A glutamate on a loop of the target, a bacterial HxlR family transcriptional regulator, met two binding loops of the starting nanobody in a site that mixed charged residues with hydrophobic ones.

Target sequence: MTDPSTFRSHCPTNYALEHFGDRWTLLIIRDLLFLEKQYFREFLSGEEAISTNILSDRLKKMEKDGLIAHRSDPADARRQVYLLTDKGIDLARIMVEINRWSAKHDPFTDVPPDYARRVEEDFESVIAQAVARARAKL

Starting nanobody: QVQLVESGGGLVRTGGSLRLSCAASGSTFSSRQMKWYRQAPGLQREWIATILSSGRTFYASSVEGRFTGSRENEETVYLYLNNLEPEDTAVYYCEVTFSGGFVKYWGQGTQVTVSS

Folding the sequences together gives this model.
């Protein structure tokens, strides 16, 4: 866990920036929470093209910050499985709100043509299912 | 409304090959990454391949060197399965996701059965 006494301040906005104020951490949260990625190789396979060095550094920092943990894969002890902690899972609603803001403002958004209707009708259910899946892995 | 249909599965002997297809409505795969998964009875779903919008591919270690993914066009992607083993027996699915992963589509899958 990162020592909070080294934070620039304990303003809630700054606390959040100390955890995910870079361009990669929220993408890894997205991958764990919604894309159900669990392996290092999977995180490398994103459209944003994260490098192995950056990914390794971010995973270490996220683990120190208490957002993720890892363990040996029960099906293959040679592989490490990454998972969100309860602290990391608490970001689910924030991630959804960021996506809503982005879809509203980006004319080139990747949202399907019928996104607003379908996703708004099931929005809370998508969050709840993602949270439940992530909690089940703990 | 996105619909995906996987096909090309079947029964093959160990060492055999298959080509799986994933057909989508409209231009679903245009500018989109897509993934292949498989699920054997009683096991959790296993990611096996990602094909980025650029055409670049990534594979799970369990299939790297044996499986090859490719894009045919805006509506169709393939997964070539070579040197099949009984452990590859599973239902194979393709998946596309939107909006950071909370809008997902996949079909009913195609069965691959590899006999000894």
């Amino acid at each position: 866990m990162t020592d909070p006494s080294t934070f620039r301040s304990h303003c809630p906005t700054n606390y959040a920036l100390e955890h995910f104020g870079d361009r990669w951490t929220l993408l890894i949260i997205r991958d764990l929470l919604f894309l159900e990625k669990q392996y290092f190789r999977e995180f490398l396979s994103g459209e944003e093209a994260i490098s192995t060095n950056i990914l390794s550094d971010r995973l270490k920092k996220m683990e120190k910050d208490g957002l993720i943990a890892h363990r040996s894969d029960p099906a293959d002890a040679r592989r490490q499985v990454y998972l969100l902690t309860d602290k990391g899972i608490d970001l689910a609603r924030i991630m959804v709100e960021i996506n809503r803001w982005s879809a509203k403002h980006d004319p080139f958004t990747d949202v399907p043509p019928d996104y607003a209707r379908r996703v708004e009708e099931d929005f809370e259910s998508v969050i709840a299912q993602a949270v439940a899946r992530a909690r089940a892995k703990l | 409304q996105v619909q995906l249909v996987e096909s090309g599965g079947g029964l093959v002997r160990t060492g055999g090959s298959l080509r799986l297809s994933c057909a989508a409505s409209g231009s679903t795969f245009s500018s989109r990454q897509m993934k292949w998964y498989r699920q054997a009875p009683g096991l959790q779903r296993e990611w096996i391949a990602t094909i980025l919008s650029s055409g670049r591919t990534f594979y799970a270690s369990s299939v790297e060197g044996r499986f090859t993914g490719s894009r045919e066009n805006e509506e169709t992607v393939y997964l070539y399965l070579n040197n099949l083993e009984p452990e590859d027996t599973a239902v194979y699915y393709c998946e596309v996701t939107f909006s950071g992963g909370f809008v997902k589509y996949w079909g009913q899958g195609t069965q691959v059965t590899v006999s000894s």

Residues are numbered sequentially along each chain, with no antibody numbering scheme. All structures and outcomes were computed, and none was confirmed by experiment.

Compared with the starting design, the F58H+V103P variant showed about the same predicted affinity. In CDR2, Phe58 had rested on target Leu44 and Ser45, whereas histidine reached only Ser45. In CDR3, proline took over the contact of Val103 with target Tyr115. Binder Phe102 slipped away from target Val126, while binder Lys104 escaped the like charge of target Arg133, so small losses and gains may have cancelled. The starting design remained the best so far.

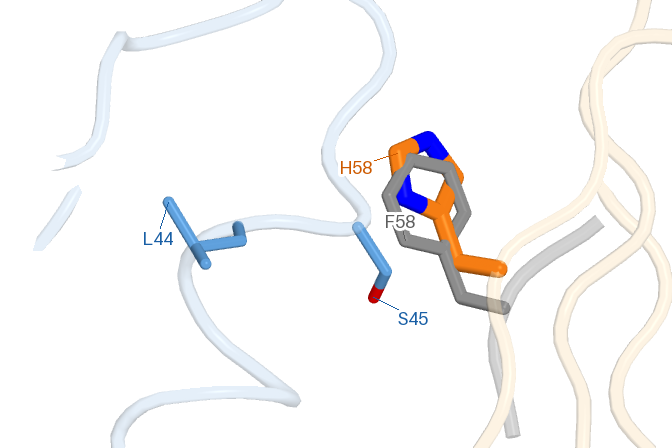
F58H beside target Leu44 and Ser45, with the old side chain gray, the new one orange and target residues blue. Throughout, dashed lines are the polar contacts of just the one model drawn; only those that persist from model to model count as bonds in the text.

With G100T+F102K, the binder was predicted to hold the target far less firmly, and it had no reliable pose. Gly100 in CDR3 had only grazed the target, but Phe102 had nestled against target Phe34, Asn99, Val119 and Val126. A charged lysine plausibly suited that largely hydrophobic patch poorly, though the added bulk at position 100 could also have been responsible.

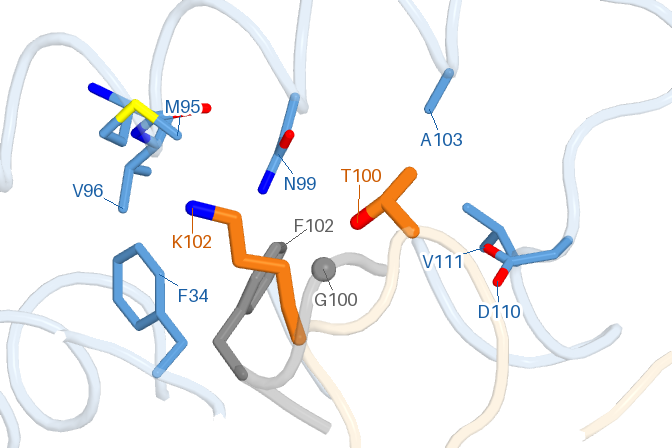
G100T+F102K laid onto the earlier design's pose, with target residues including Phe34, Asn99 and Asp110.

Predicted binding after G101R+V103A deteriorated sharply, again without a dependable pose. Gly101 had sat just within reach of target Phe34 and Leu35, an unlikely home for a long, charged arginine. Alanine also offered less surface than Val103 had presented to target Tyr115. The two effects could not be separated.

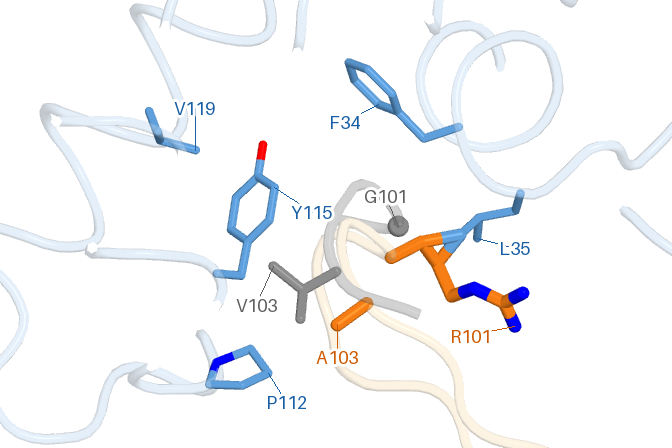
G101R+V103A with target Phe34, Leu35, Pro112, Tyr115 and Val119.

The L52K+K104P variant was predicted to be much the weaker binder, and its placement was uncertain. Leu52 in CDR2 had leaned on target Glu47, the loop glutamate. Lys104 in CDR3 had formed a salt bridge with target Glu36 and a hydrogen bond to the backbone of target Phe34. Proline can make neither and also restricts the backbone, making it the likelier, though unproven, cause.

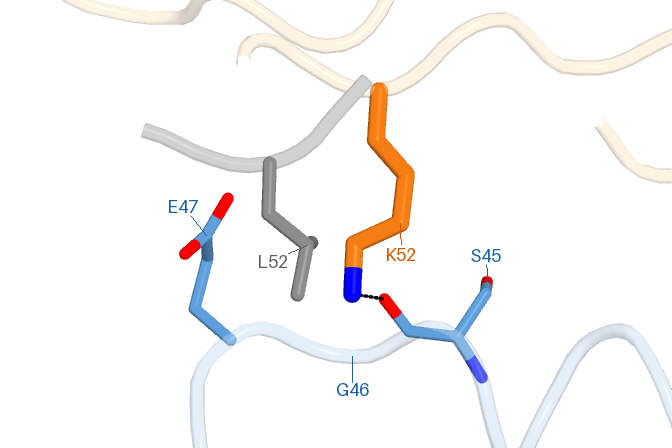
L52K beside target Ser45, Gly46 and Glu47.

Q33R+F102L greatly diminished modelled binding and left no trustworthy pose. Gln33 in CDR1 had lain against target Glu47 and hydrogen-bonded to it through the backbone. Arginine might have crowded that spot despite its complementary charge. Leucine kept position 102 hydrophobic but reshaped the surface facing target Phe34, and neither change could be singled out.

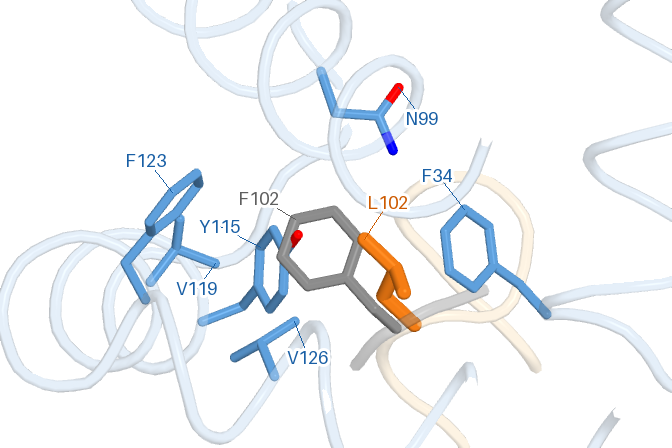
F102L among target residues including Phe34, Asn99, Val119 and Val126.

Against the best design so far, F102V+V103Y left predicted affinity essentially unchanged, and it was not kept. The smaller Val102 still touched target Phe34 and Val126 but lost Asn99 and Val119. Tyr103 gave up the contact with target Tyr115, instead lying on target Val119 and hydrogen-bonding to its backbone. A ring at position 102 was therefore dispensable here, perhaps because the neighboring tyrosine compensated.

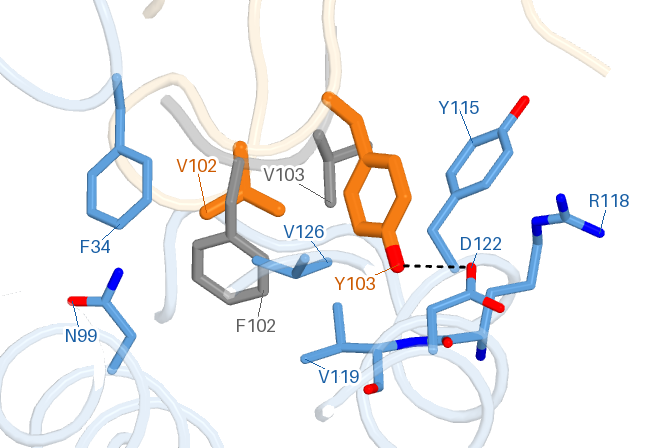
F102V+V103Y with target residues including Phe34, Tyr115, Val119 and Val126.

With S53Y, the binder was expected to hold the target less firmly. Ser53 in CDR2 had hydrogen-bonded to target Glu47 through both its backbone and its side chain. The variant had no reliable pose, but tyrosine carries its hydroxyl much farther from the backbone and probably could not reproduce that close fit.

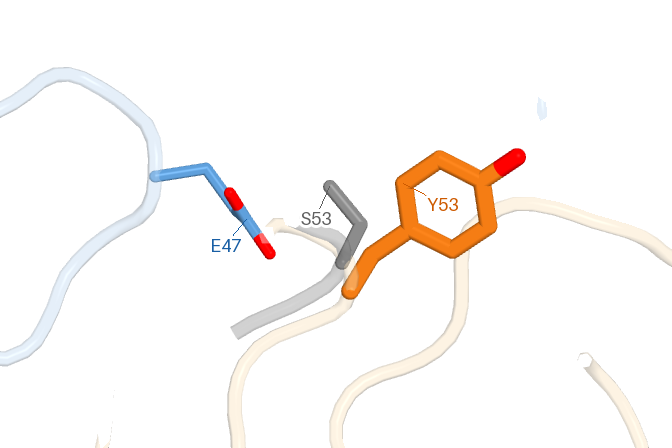
S53Y beside target Glu47.

Computed binding after S53G+G100S deteriorated, and the pose was uncertain. Glycine removed the hydroxyl that Ser53 had offered target Glu47, while serine added a side chain where Gly100 had skimmed target Arg30, Phe34 and Leu35. Either could have contributed.

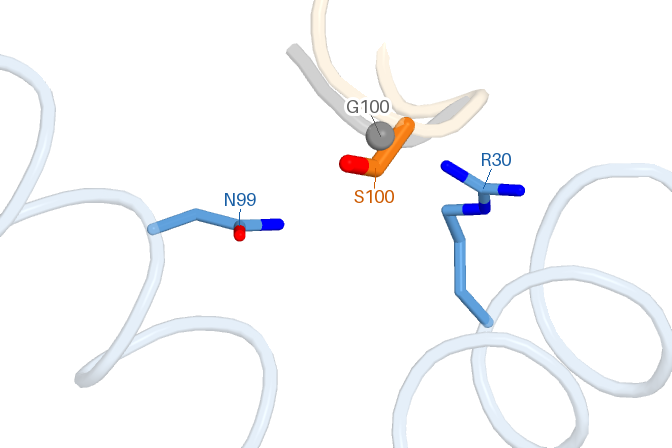
G100S with target Arg30 and Asn99.

The S53T variant was predicted to be neither clearly stronger nor weaker. Threonine preserved the hydrogen bonding to target Glu47 and added some packing against it. Alongside the tyrosine and glycine variants, this suggested that a hydroxyl close to the backbone was what mattered. Serine stayed in place.

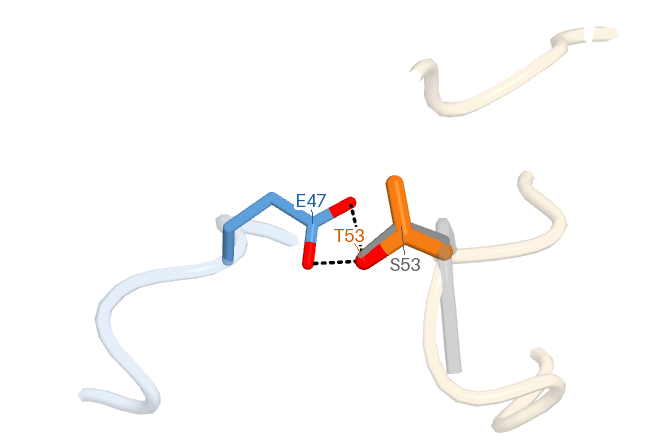
S53T beside target Glu47.

T50S left modelled binding largely unaffected and was not carried forward. Thr50 in CDR2 had pressed on target Ser45, which serine, lacking the methyl group, only brushed. Elsewhere, binder Val103 gained a contact with target Pro112. The methyl group apparently mattered little.

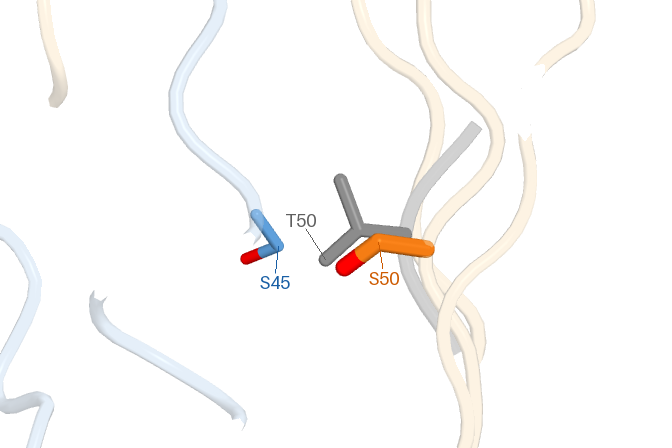
T50S beside target Ser45.

The binder carrying R32D+Y105E lost predicted affinity relative to the best design so far and had no dependable pose. Arg32 in CDR1 had lain against target Asp110 and hydrogen-bonded to its backbone, so aspartate would have brought like charges together. Tyr105 in CDR3 had made no lasting target contact, although an indirect effect of replacing it could not be excluded.

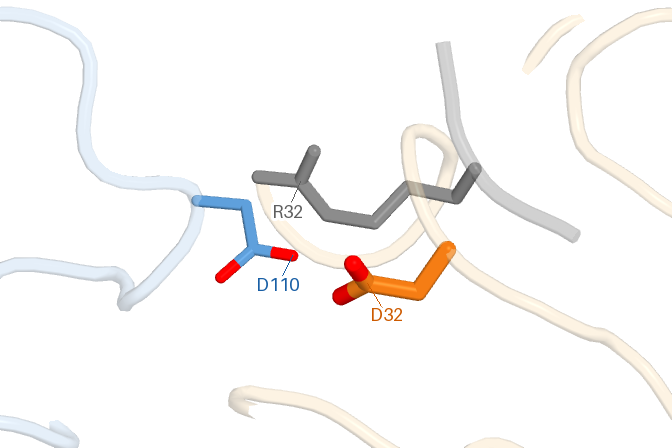
R32D beside target Asp110.

With L52R+T97V, the binder was predicted to hold the target more firmly, and this became the best design so far. Leu52 had contacted only target Glu47. Arginine hydrogen-bonded to the backbone of target Leu44, Ser45 and Gly46 and stretched along Gly46, Glu47 and Ala49. Its guanidinium group is well suited to the exposed carbonyls at the end of a helix, and offers a broader bonding surface than the lysine tried earlier. In CDR3, Val97 simply kept threonine's contact with target Leu35. The contacts pointed to arginine, but neither change was tested alone.

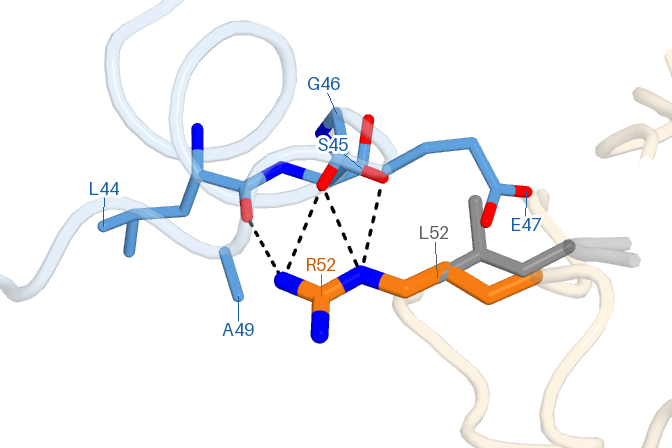
L52R with target Leu44, Ser45, Gly46, Glu47 and Ala49.

Predicted binding after V97A improved further, and the change was kept along with Arg52. Valine had packed against target Leu35, whereas alanine scarcely reached it. The contacts did not explain the gain, though a smaller side chain may have let CDR3 settle more comfortably.

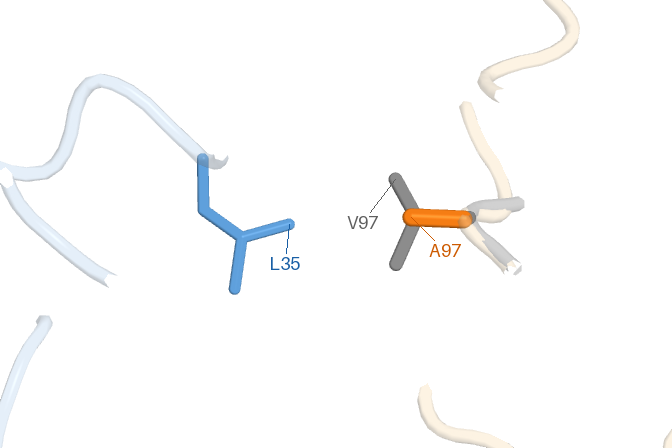
V97A beside target Leu35.

The R32K+Q33N variant, built on the design with Arg52 and Ala97, was the stronger binder in the model and became the best design so far. Arg32 had by then formed a salt bridge with target Asp110, which lysine retained with less packing. Asn33 kept glutamine's backbone hydrogen bond and packing with target Glu47. Both changes trimmed a side chain while preserving its chemistry, but no new contact accounted for the gain.

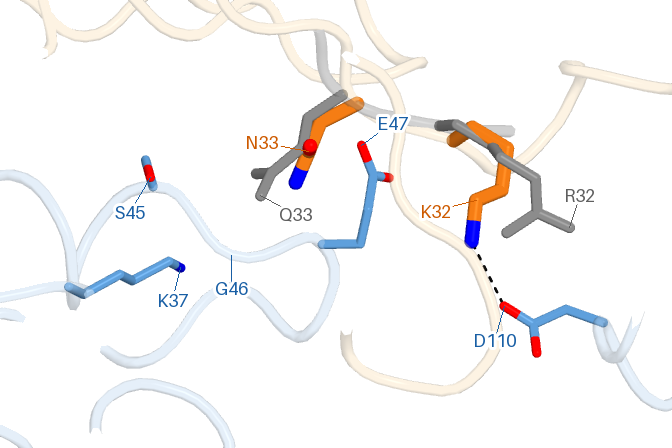
R32K+Q33N with target Lys37, Ser45, Gly46, Glu47 and Asp110.

G100V greatly diminished predicted binding and was discarded. Where glycine had barely met the target, valine packed against target Asn99, Val111 and Tyr115. Binder Phe102 gained contacts with target Ala130 and Arg133, and binder Val103 with Pro112, but binder Lys104 lost its hydrogen bond to the backbone of target Phe34. The side chain seemed to displace CDR3, so extra contacts did not mean a better fit. The threonine and serine variants were also consistent with a need for glycine here.

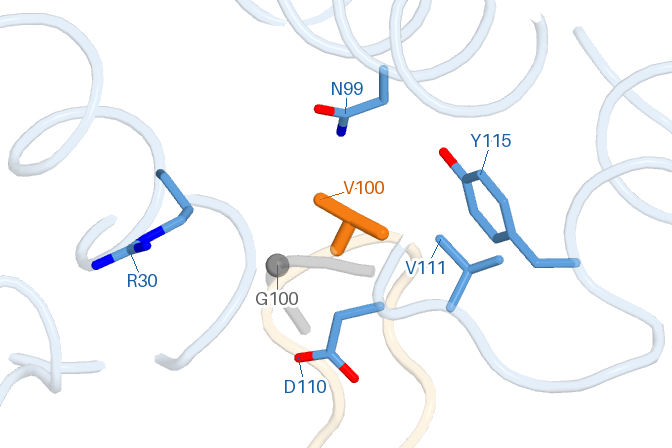
G100V with target Arg30, Asn99, Asp110, Val111 and Tyr115.

The best design overall carried R32K+Q33N+L52R+T97A. It was predicted to bind far better than the starting nanobody, with a confidently modelled interface.

Final nanobody: QVQLVESGGGLVRTGGSLRLSCAASGSTFSSKNMKWYRQAPGLQREWIATIRSSGRTFYASSVEGRFTGSRENEETVYLYLNNLEPEDTAVYYCEVAFSGGFVKYWGQGTQVTVSS

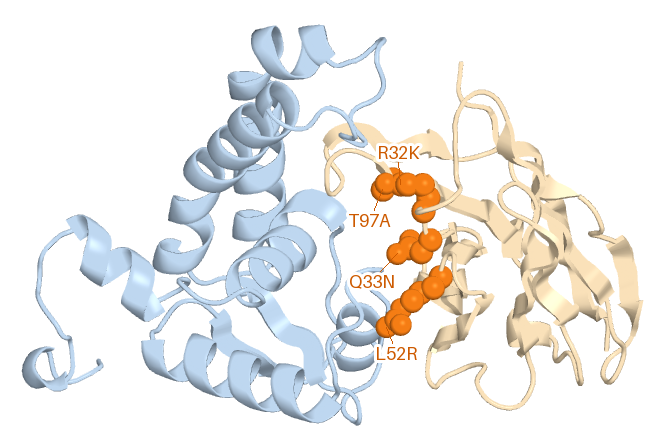
The final complex, with the target pale blue, the binder pale orange and side chains that differ from the start shown as orange spheres.

The predictions favored a binder that wrapped the target's Leu44 to Ala49 stretch, with arginine at position 52 bonding to the backbone, serine or threonine at 53 engaging Glu47, and a compact amide at 33. They favored positive side chains at binder positions 32 and 104, facing target Asp110 and Glu36. Binder Glu64 paired with target Arg41 in both the starting and final designs but was never varied. In CDR3, the preferred arrangement was alanine at 97, glycine at 100 and 101, and hydrophobic residues at 102 and 103 toward target Val126 and Tyr115. The clearest things to avoid were a bulky ring at 53 and a branched side chain at 100. On the weaker evidence of paired changes, the predictions also disfavored an acid at 32, arginine at 33 or 101, glycine at 53, lysine or leucine at 102, and proline at 104.